Interviewer: The target is a DNA-binding NtrC family response regulator from the Rhizobium/Agrobacterium group.

Target sequence: MQADEVETILVASSDALQRSMIAKYLRECGYSVIEATGFDDARIAIGHYEVDVVVSDTQMRDGTGFDLSTYIRSRHLDIEIILTQSLVKTAQVAGDLCEQGPLDQPYHPQRLVDEIKRLRAVR

Starting nanobody, numbered sequentially along its chain: QVQLVESGGGLVQAGGSLRLSCAASGFIFDRSFMHWYRQAPGKEREWVAAIILSTGFTHYADSVKGRFTISRDNAKNTVYLQMNSLKPEDTAVYYCNVENWISGIDYDEYWGQGTQVTVSS

Backbone model:
């Protein structure tokens, strides 16, 4: 039995638009996705949900992805954490996870980048 | 030192509602987490719900999502668990728990003594 198969991804970001769209993309690839709005929200989710992978911004309003990595390590949790510093990197990570997932990519990750930038520009 | 006292448990028919309270005494940091756990006879303690005191953000176990609501009284160190649409499977001793976060990675943990909830068919 494959013990390390990824089923649940936590997306931690204080940028609500980016977080929501990345989470939607990953859900369309067949993953269960938990959204965390910041560091504390991510910590509590990690403690109580079955999370396999965390995709976290390096900077959040109430802490950093580095702090979250330290927390995961200090609690000896079996969770992979991936830190991202930009929308482009986050979309690339989402695309890579999607290729490994149960369903095909819904579209190329560059479309995530383009659409998020378009929505940020709307008044 | 933090002490937790649960109340509001009791006997209720299936489909009914109960509201549990957890009164905390002592100092709790704003960024702390408060939780409800439960333990049925012969089973391991399981997590039910959590609230972040600084933001009010909440999380729920799948088994109670949509039926239970955790909330906080801003004026008091009191956390509530509103339990609706109760099922016999919800029968357990319910415990309040605080993760009193001192820093980003250090916390003290405190437990109450529990309150019994019994849901009859």
């Amino acid at each position: 039995m494959q013990a390390d198969e990824v089923e649940t991804i936590l997306v931690a970001s204080s940028d609500a638009l980016q977080r929501s769209m990345i989470a939607k993309y990953l859900r369309e690839c067949g993953y269960s996705v938990i959204e965390a709005t910041g560091f504390d929200d991510a910590r509590i989710a990690i403690g109580h949900y079955e999370v396999d992978v965390v995709v976290s911004d390096t900077q959040m309003r109430d802490g950093t992805g580095f702090d979250l990595s330290t927390y995961i390590r200090s609690r000896h949790l079996d969770i992979e954490i991936i830190l991202t510093q930009s929308l482009v990197k986050t979309a690339q990570v989402a695309g890579d996870l999607c290729e490994q997932g149960p369903l095909d990519q819904p579209y190329h990750p560059q479309r995530l980048v383009d659409e998020i930038k378009r929505l940020r520009a709307v008044r | 030192q933090v002490q937790l006292v649960e109340s509001g448990g009791g006997l209720v028919q299936a489909g009914g509602s109960l509201r549990l309270s957890c009164a905390a005494s002592g100092f709790i940091f704003d960024r702390s987490f408060m939780h409800w756990y439960r333990q049925a006879p012969g089973k391991e303690r399981e997590w039910v719900a959590a609230i972040i005191l600084s933001t009010g953000f909440t999380h729920y176990a799948d088994s109670v999502k949509g039926r239970f609501t955790i909330s906080r009284d801003n004026a008091k160190n009191t956390v509530y668990l509103q339990m609706n649409s109760l099922k016999p499977e919800d029968t357990a001793v319910y415990y309040c728990n605080v993760e009193n976060w001192i820093s980003g990675i250090d916390y003290d943990e405190y437990w109450g003594q529990g309150t019994q909830v019994t849901v009859s068919s």

Designer: Every structure and binding outcome here is a computed prediction, untested by experiment.

Interviewer: The first step mutates the binder with F33D and I52R. Is that likely to harm binding?

Designer: Yes, likely very harmful. In the starting design, our template, F33 in CDR1 rests against the target's D40, R43 and I44, and I52 in CDR2 against D40, D41 and I44. The variant cannot be placed reliably. Both mutations put charge where hydrophobic side chains cover I44, which may be the cost.

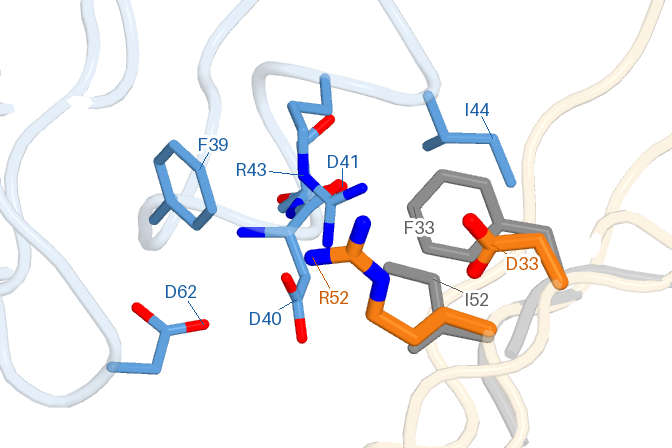
F33D and I52R overlaid on the template's pose near D40, R43 and I44, with old side chains gray, new ones orange and target residues blue. Here and below, any dashes link polar atoms that lie close in one sampled model; the text counts only contacts that most of the models share.

Interviewer: Do R31K and S54Y improve affinity?

Designer: No, predicted affinity drops. The binder's R31 forms a salt bridge with the target's D40 and a hydrogen bond to the D62 backbone, while S54 only grazes D40. Lysine might not reproduce both bonds, but the variant's pose is uncertain and neither mutation can be singled out.

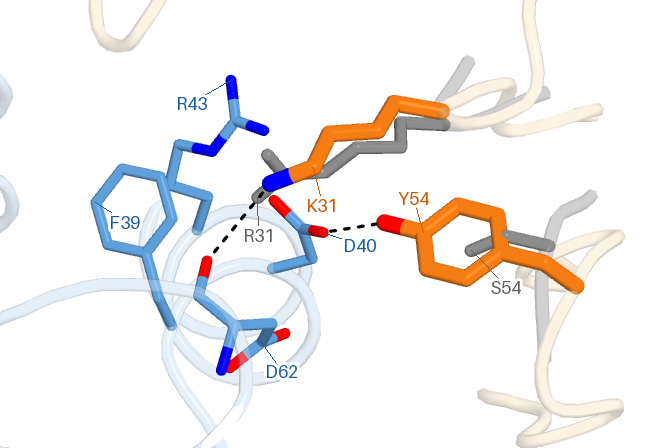
R31K and S54Y near the target's D40, R43 and D62.

Interviewer: Is the binder worse than the template after F33D and I52K?

Designer: Yes, it is predicted to bind far worse, again without a dependable pose. Lysine might seem suited to the target's acidic D40 and D41, but this pair also strips hydrophobic cover from I44. The shared F33D could account for both this loss and the first.

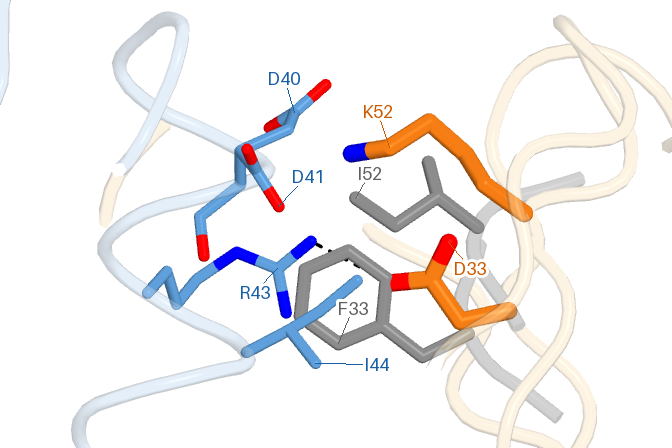
F33D and I52K beside the target's D40, D41, R43 and I44.

Interviewer: Do F57V and H59R, both in CDR2, weaken or strengthen binding?

Designer: They strengthen it in the prediction. F57 lies against the target's T37, whereas V57 touches D41. H59 hydrogen-bonds to the target's D41 and Y49. R59 instead makes a salt bridge with D41 and reaches the E35 backbone, still leaning on I44 and Y49. That charge pairing plausibly helps, though valine may contribute. Both mutations enter the template.

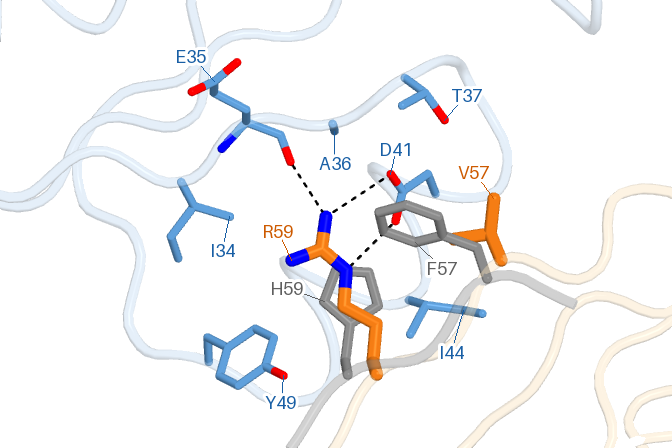
F57V and H59R among the target's E35, T37, D41, I44 and Y49.

Interviewer: Would a variant with F33E and R59H lose grip?

Designer: Yes, its modelled grip loosens. E33 still touches the target's I44 and gains a salt bridge with R43, but sits near the like-charged D40. H59 recovers its earlier hydrogen bonds while giving up the D41 salt bridge and the E35 bond. Either repulsion or those lost bonds could outweigh the gain.

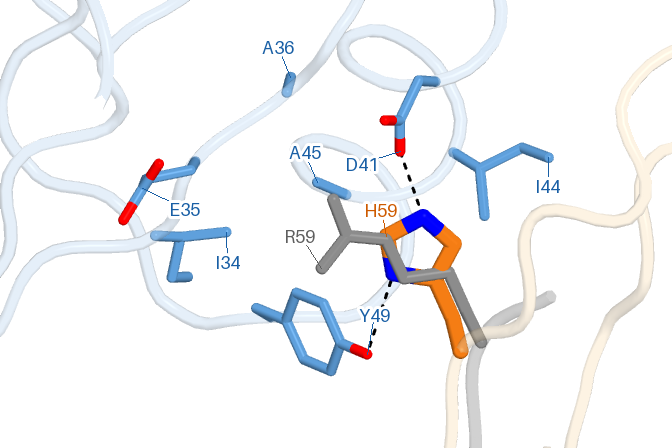
R59H near the target's E35, D41, I44 and Y49.

Interviewer: Could A50W give a tighter hold?

Designer: No, a much looser one is predicted. The binder's A50, in CDR2, sits directly against the target's I44, and with tryptophan no convincing complex emerges. I infer that there is room for a methyl group here but not a large ring.

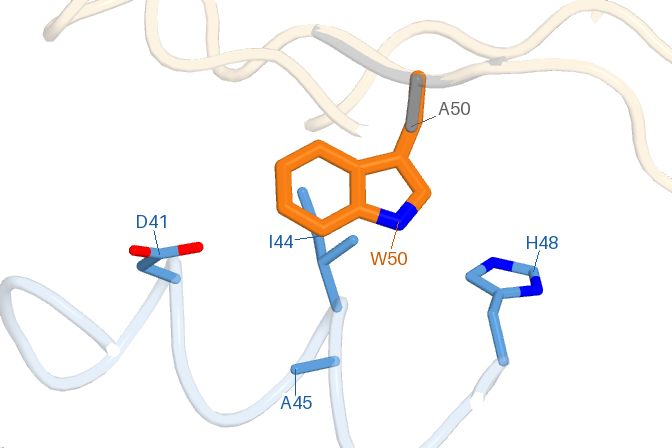
A50W overlaid on the template's pose beside the target's D41, I44, A45 and H48.

Interviewer: Are R31Q and F33W likely to be harmful?

Designer: Yes, likely severely so, and the pose becomes unreliable. Neutral glutamine cannot keep R31's salt bridge to the target's D40. Tryptophan may be too bulky for F33's place against D40, R43 and I44. Either could be responsible.

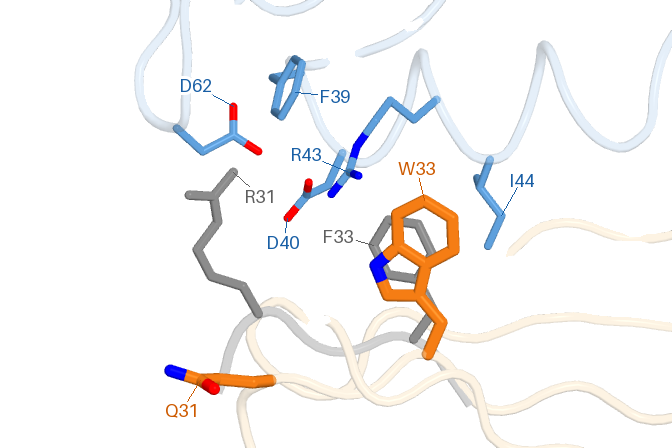
R31Q and F33W around the target's D40, R43, I44 and D62.

Interviewer: Does R59K improve affinity?

Designer: No, computed affinity falls sharply. Yet K59 keeps the same partners on the target: the D41 salt bridge, the E35 backbone bond, and contact with I44 and Y49. The contacts don't explain the drop, but positive charge alone appears insufficient here.

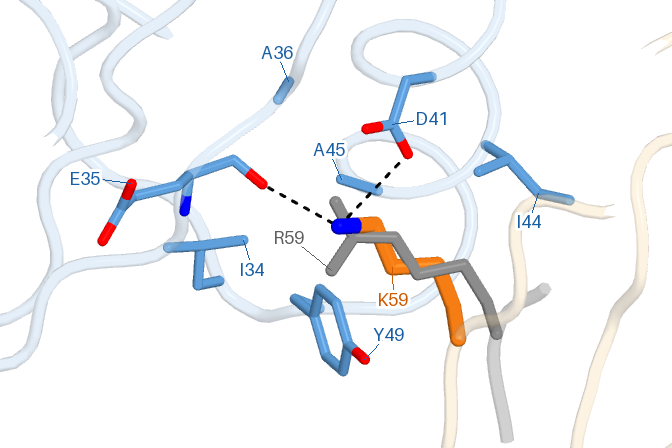
R59K facing the target's E35, D41, I44 and Y49.

Interviewer: Is the binder worse than the template after S54Y alone?

Designer: No, it is predicted to bind better. S54 in CDR2 has no lasting contact, whereas tyrosine is long enough to lie against the target's D40 and D62 and hydrogen-bond to both. Elsewhere, the binder's E99 gains a salt bridge with R43, Y37 meets H48 and I105 meets F39, although H35 leaves H48 and W101 leaves R43. Y54 joins the template. This casts suspicion on R31K in the second step, though that template was different.

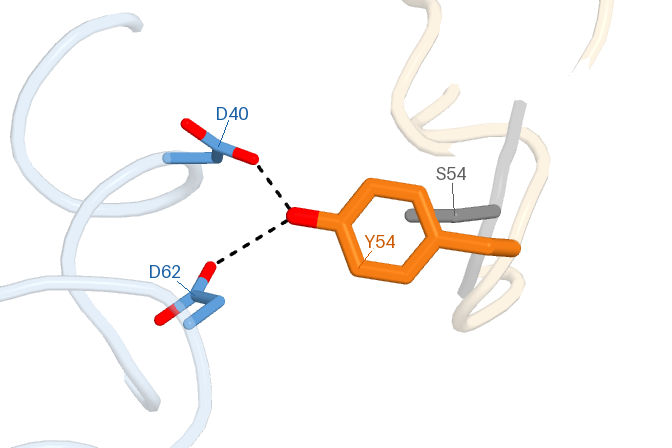
S54Y beside the target's D40 and D62.

Interviewer: With Y54 present, do F33E and R59H weaken or strengthen binding?

Designer: They weaken predicted binding again. E33 pairs with the target's R43 but lies close to D40, and H59 gives up the D41 salt bridge and E35 bond. The binder's W101 returns to R43, but Y37, Y54 and I105 lose their packing against H48, D62 and F39, respectively.

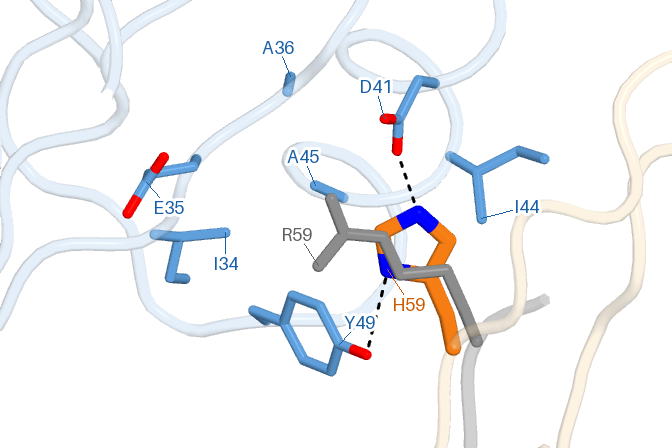
R59H with the target's E35, D41, I44 and Y49.

Interviewer: Would I52F with I105M lose grip?

Designer: Yes, the expected grip is far looser, with no trustworthy pose. I52 fits against the target's D40, D41 and I44, while I105 in CDR3 nestles among F39, D67, T70 and Y71. Both replacements are hydrophobic, so shape may matter at one or both sites.

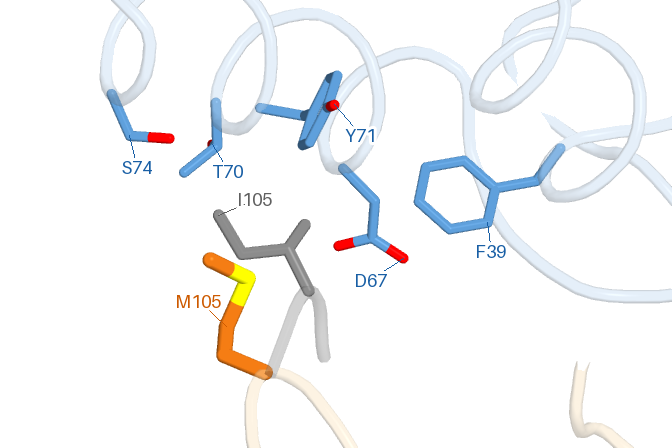
I105M overlaid on the template's pose near the target's F39, D67, T70 and Y71.

Interviewer: Could I105T give a tighter hold?

Designer: No, the predicted hold is looser. Threonine keeps contact with the target's T70 but loses F39, D67 and Y71. It is branched like isoleucine, yet smaller and more polar, so it probably fills this partly aromatic patch less well.

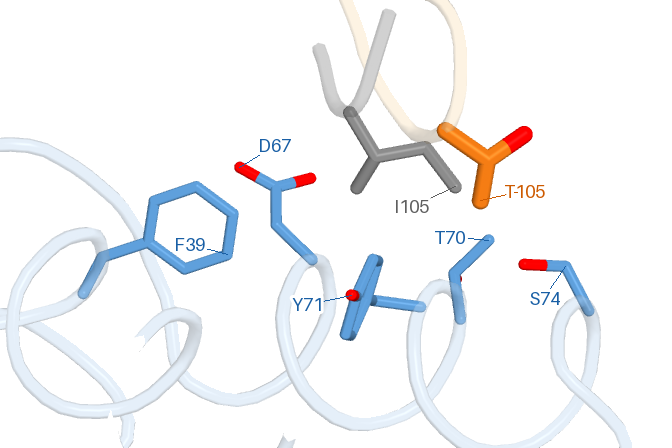
I105T at the target's F39, D67, T70 and Y71.

Interviewer: Are F33L and Y54S likely to be harmful?

Designer: No, likely beneficial, and this becomes the template. L33 keeps contact with the target's D40 and I44 but no longer touches R43. S54 surrenders tyrosine's bonds to D40 and D62, while the binder's R31 now settles against D62. The variant differs from the step-four template only by F33L and is favored over it, so leucine appears to help. Perhaps a smaller hydrophobic side chain fits better here.

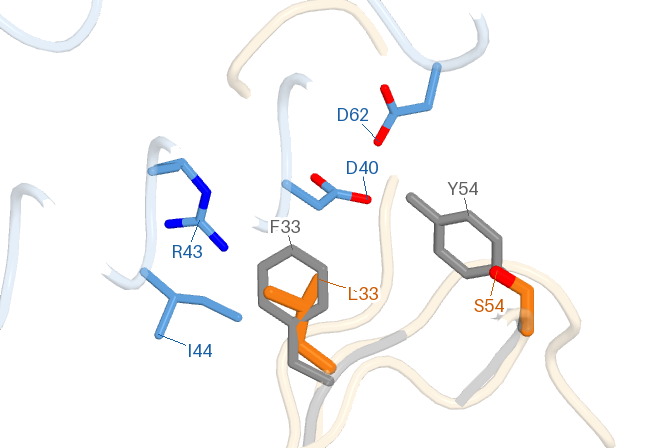
F33L and Y54S near the target's D40, R43, I44 and D62.

Interviewer: Do R59H and Y107D improve affinity?

Designer: No, predicted affinity drops steeply and the pose is in doubt. Y107 in CDR3 now hydrogen-bonds to the target's D40 and lies against R43. Aspartate would remove that ring and could repel D40, while histidine would forfeit R59's salt bridge to D41. Their effects can't be separated.

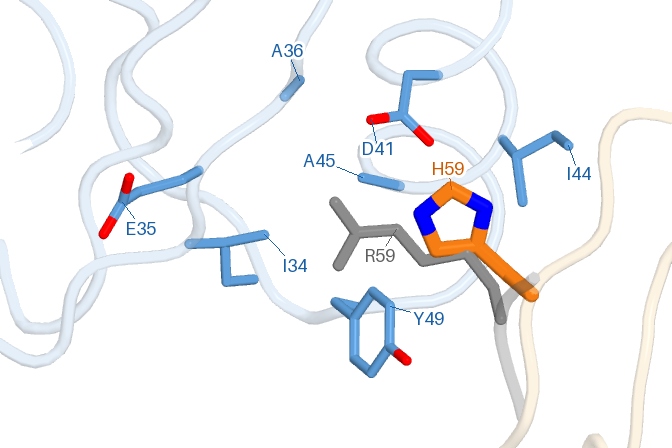
R59H beside the target's E35, D41, I44 and Y49.

Interviewer: Is the binder worse than the template after H35Q?

Designer: Yes, it binds worse in the model. H35 in CDR1 only brushes the target's I44. Q35 gains a hydrogen bond to H48, as does the binder's W47, and Y107 gains one to R43. However, the binder's R31, L33 and A50 lose packing against D62, D40 and I44, respectively. The added bonds seem not to repay the lost fit.

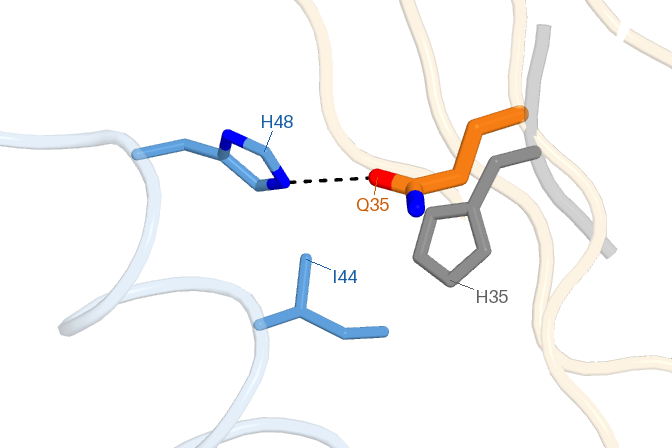
H35Q near the target's I44 and H48.

Interviewer: Do A50M and I52R weaken or strengthen binding?

Designer: They greatly weaken predicted binding, leaving no credible pose. Both original side chains touch the target's I44, and I52 also meets D40 and D41. Methionine may crowd the site, as tryptophan seemed to, and arginine brings bulk and charge. Either could be the cause.

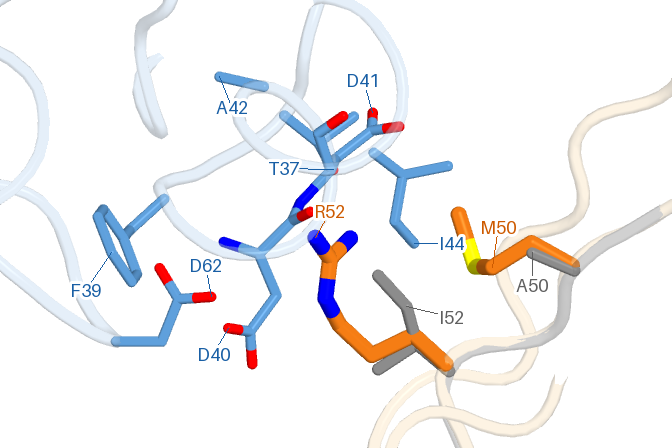
A50M and I52R overlaid on the template's pose around the target's D40, D41 and I44.

Interviewer: Which design is best overall?

Designer: The step-thirteen template, carrying F33L, F57V and H59R, with serine restored at 54. It is predicted to bind far better than the start, with a confidently modelled interface.

Its sequence is: QVQLVESGGGLVQAGGSLRLSCAASGFIFDRSLMHWYRQAPGKEREWVAAIILSTGVTRYADSVKGRFTISRDNAKNTVYLQMNSLKPEDTAVYYCNVENWISGIDYDEYWGQGTQVTVSS

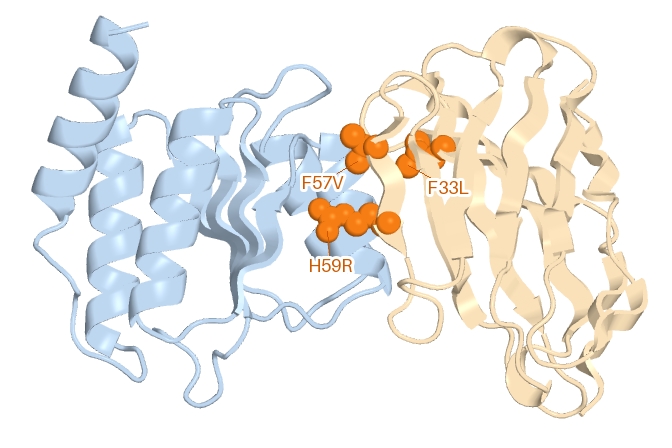
The final complex, with the target pale blue, the binder pale orange and side chains that differ from the start as orange spheres.

Interviewer: What does this target want from a binder?

Designer: The predictions favor compact hydrophobic side chains around the target's I44: the binder's L33, A50 and I52. They favor arginines for the neighboring acids, with R31 pairing with D40 and R59 with D41, while the binder's E99 pairs with R43. The binder's I105 fills the patch formed by F39, D67, T70 and Y71, and Y107 engages D40 and R43. From the framework, Y37 and W47 meet the target's H48, and W47 and the Y60 backbone meet Y49.

The predictions argue against bulk at binder position 50, lysine at 59, threonine at 105 and glutamine at 35. Acids at 33, larger or charged residues at 52, and replacements for R31 also fare poorly, though only ever in paired mutations. Overall, the modelled interface favors a snug fit, and an extra hydrogen bond or salt bridge does not seem to make up for losing it.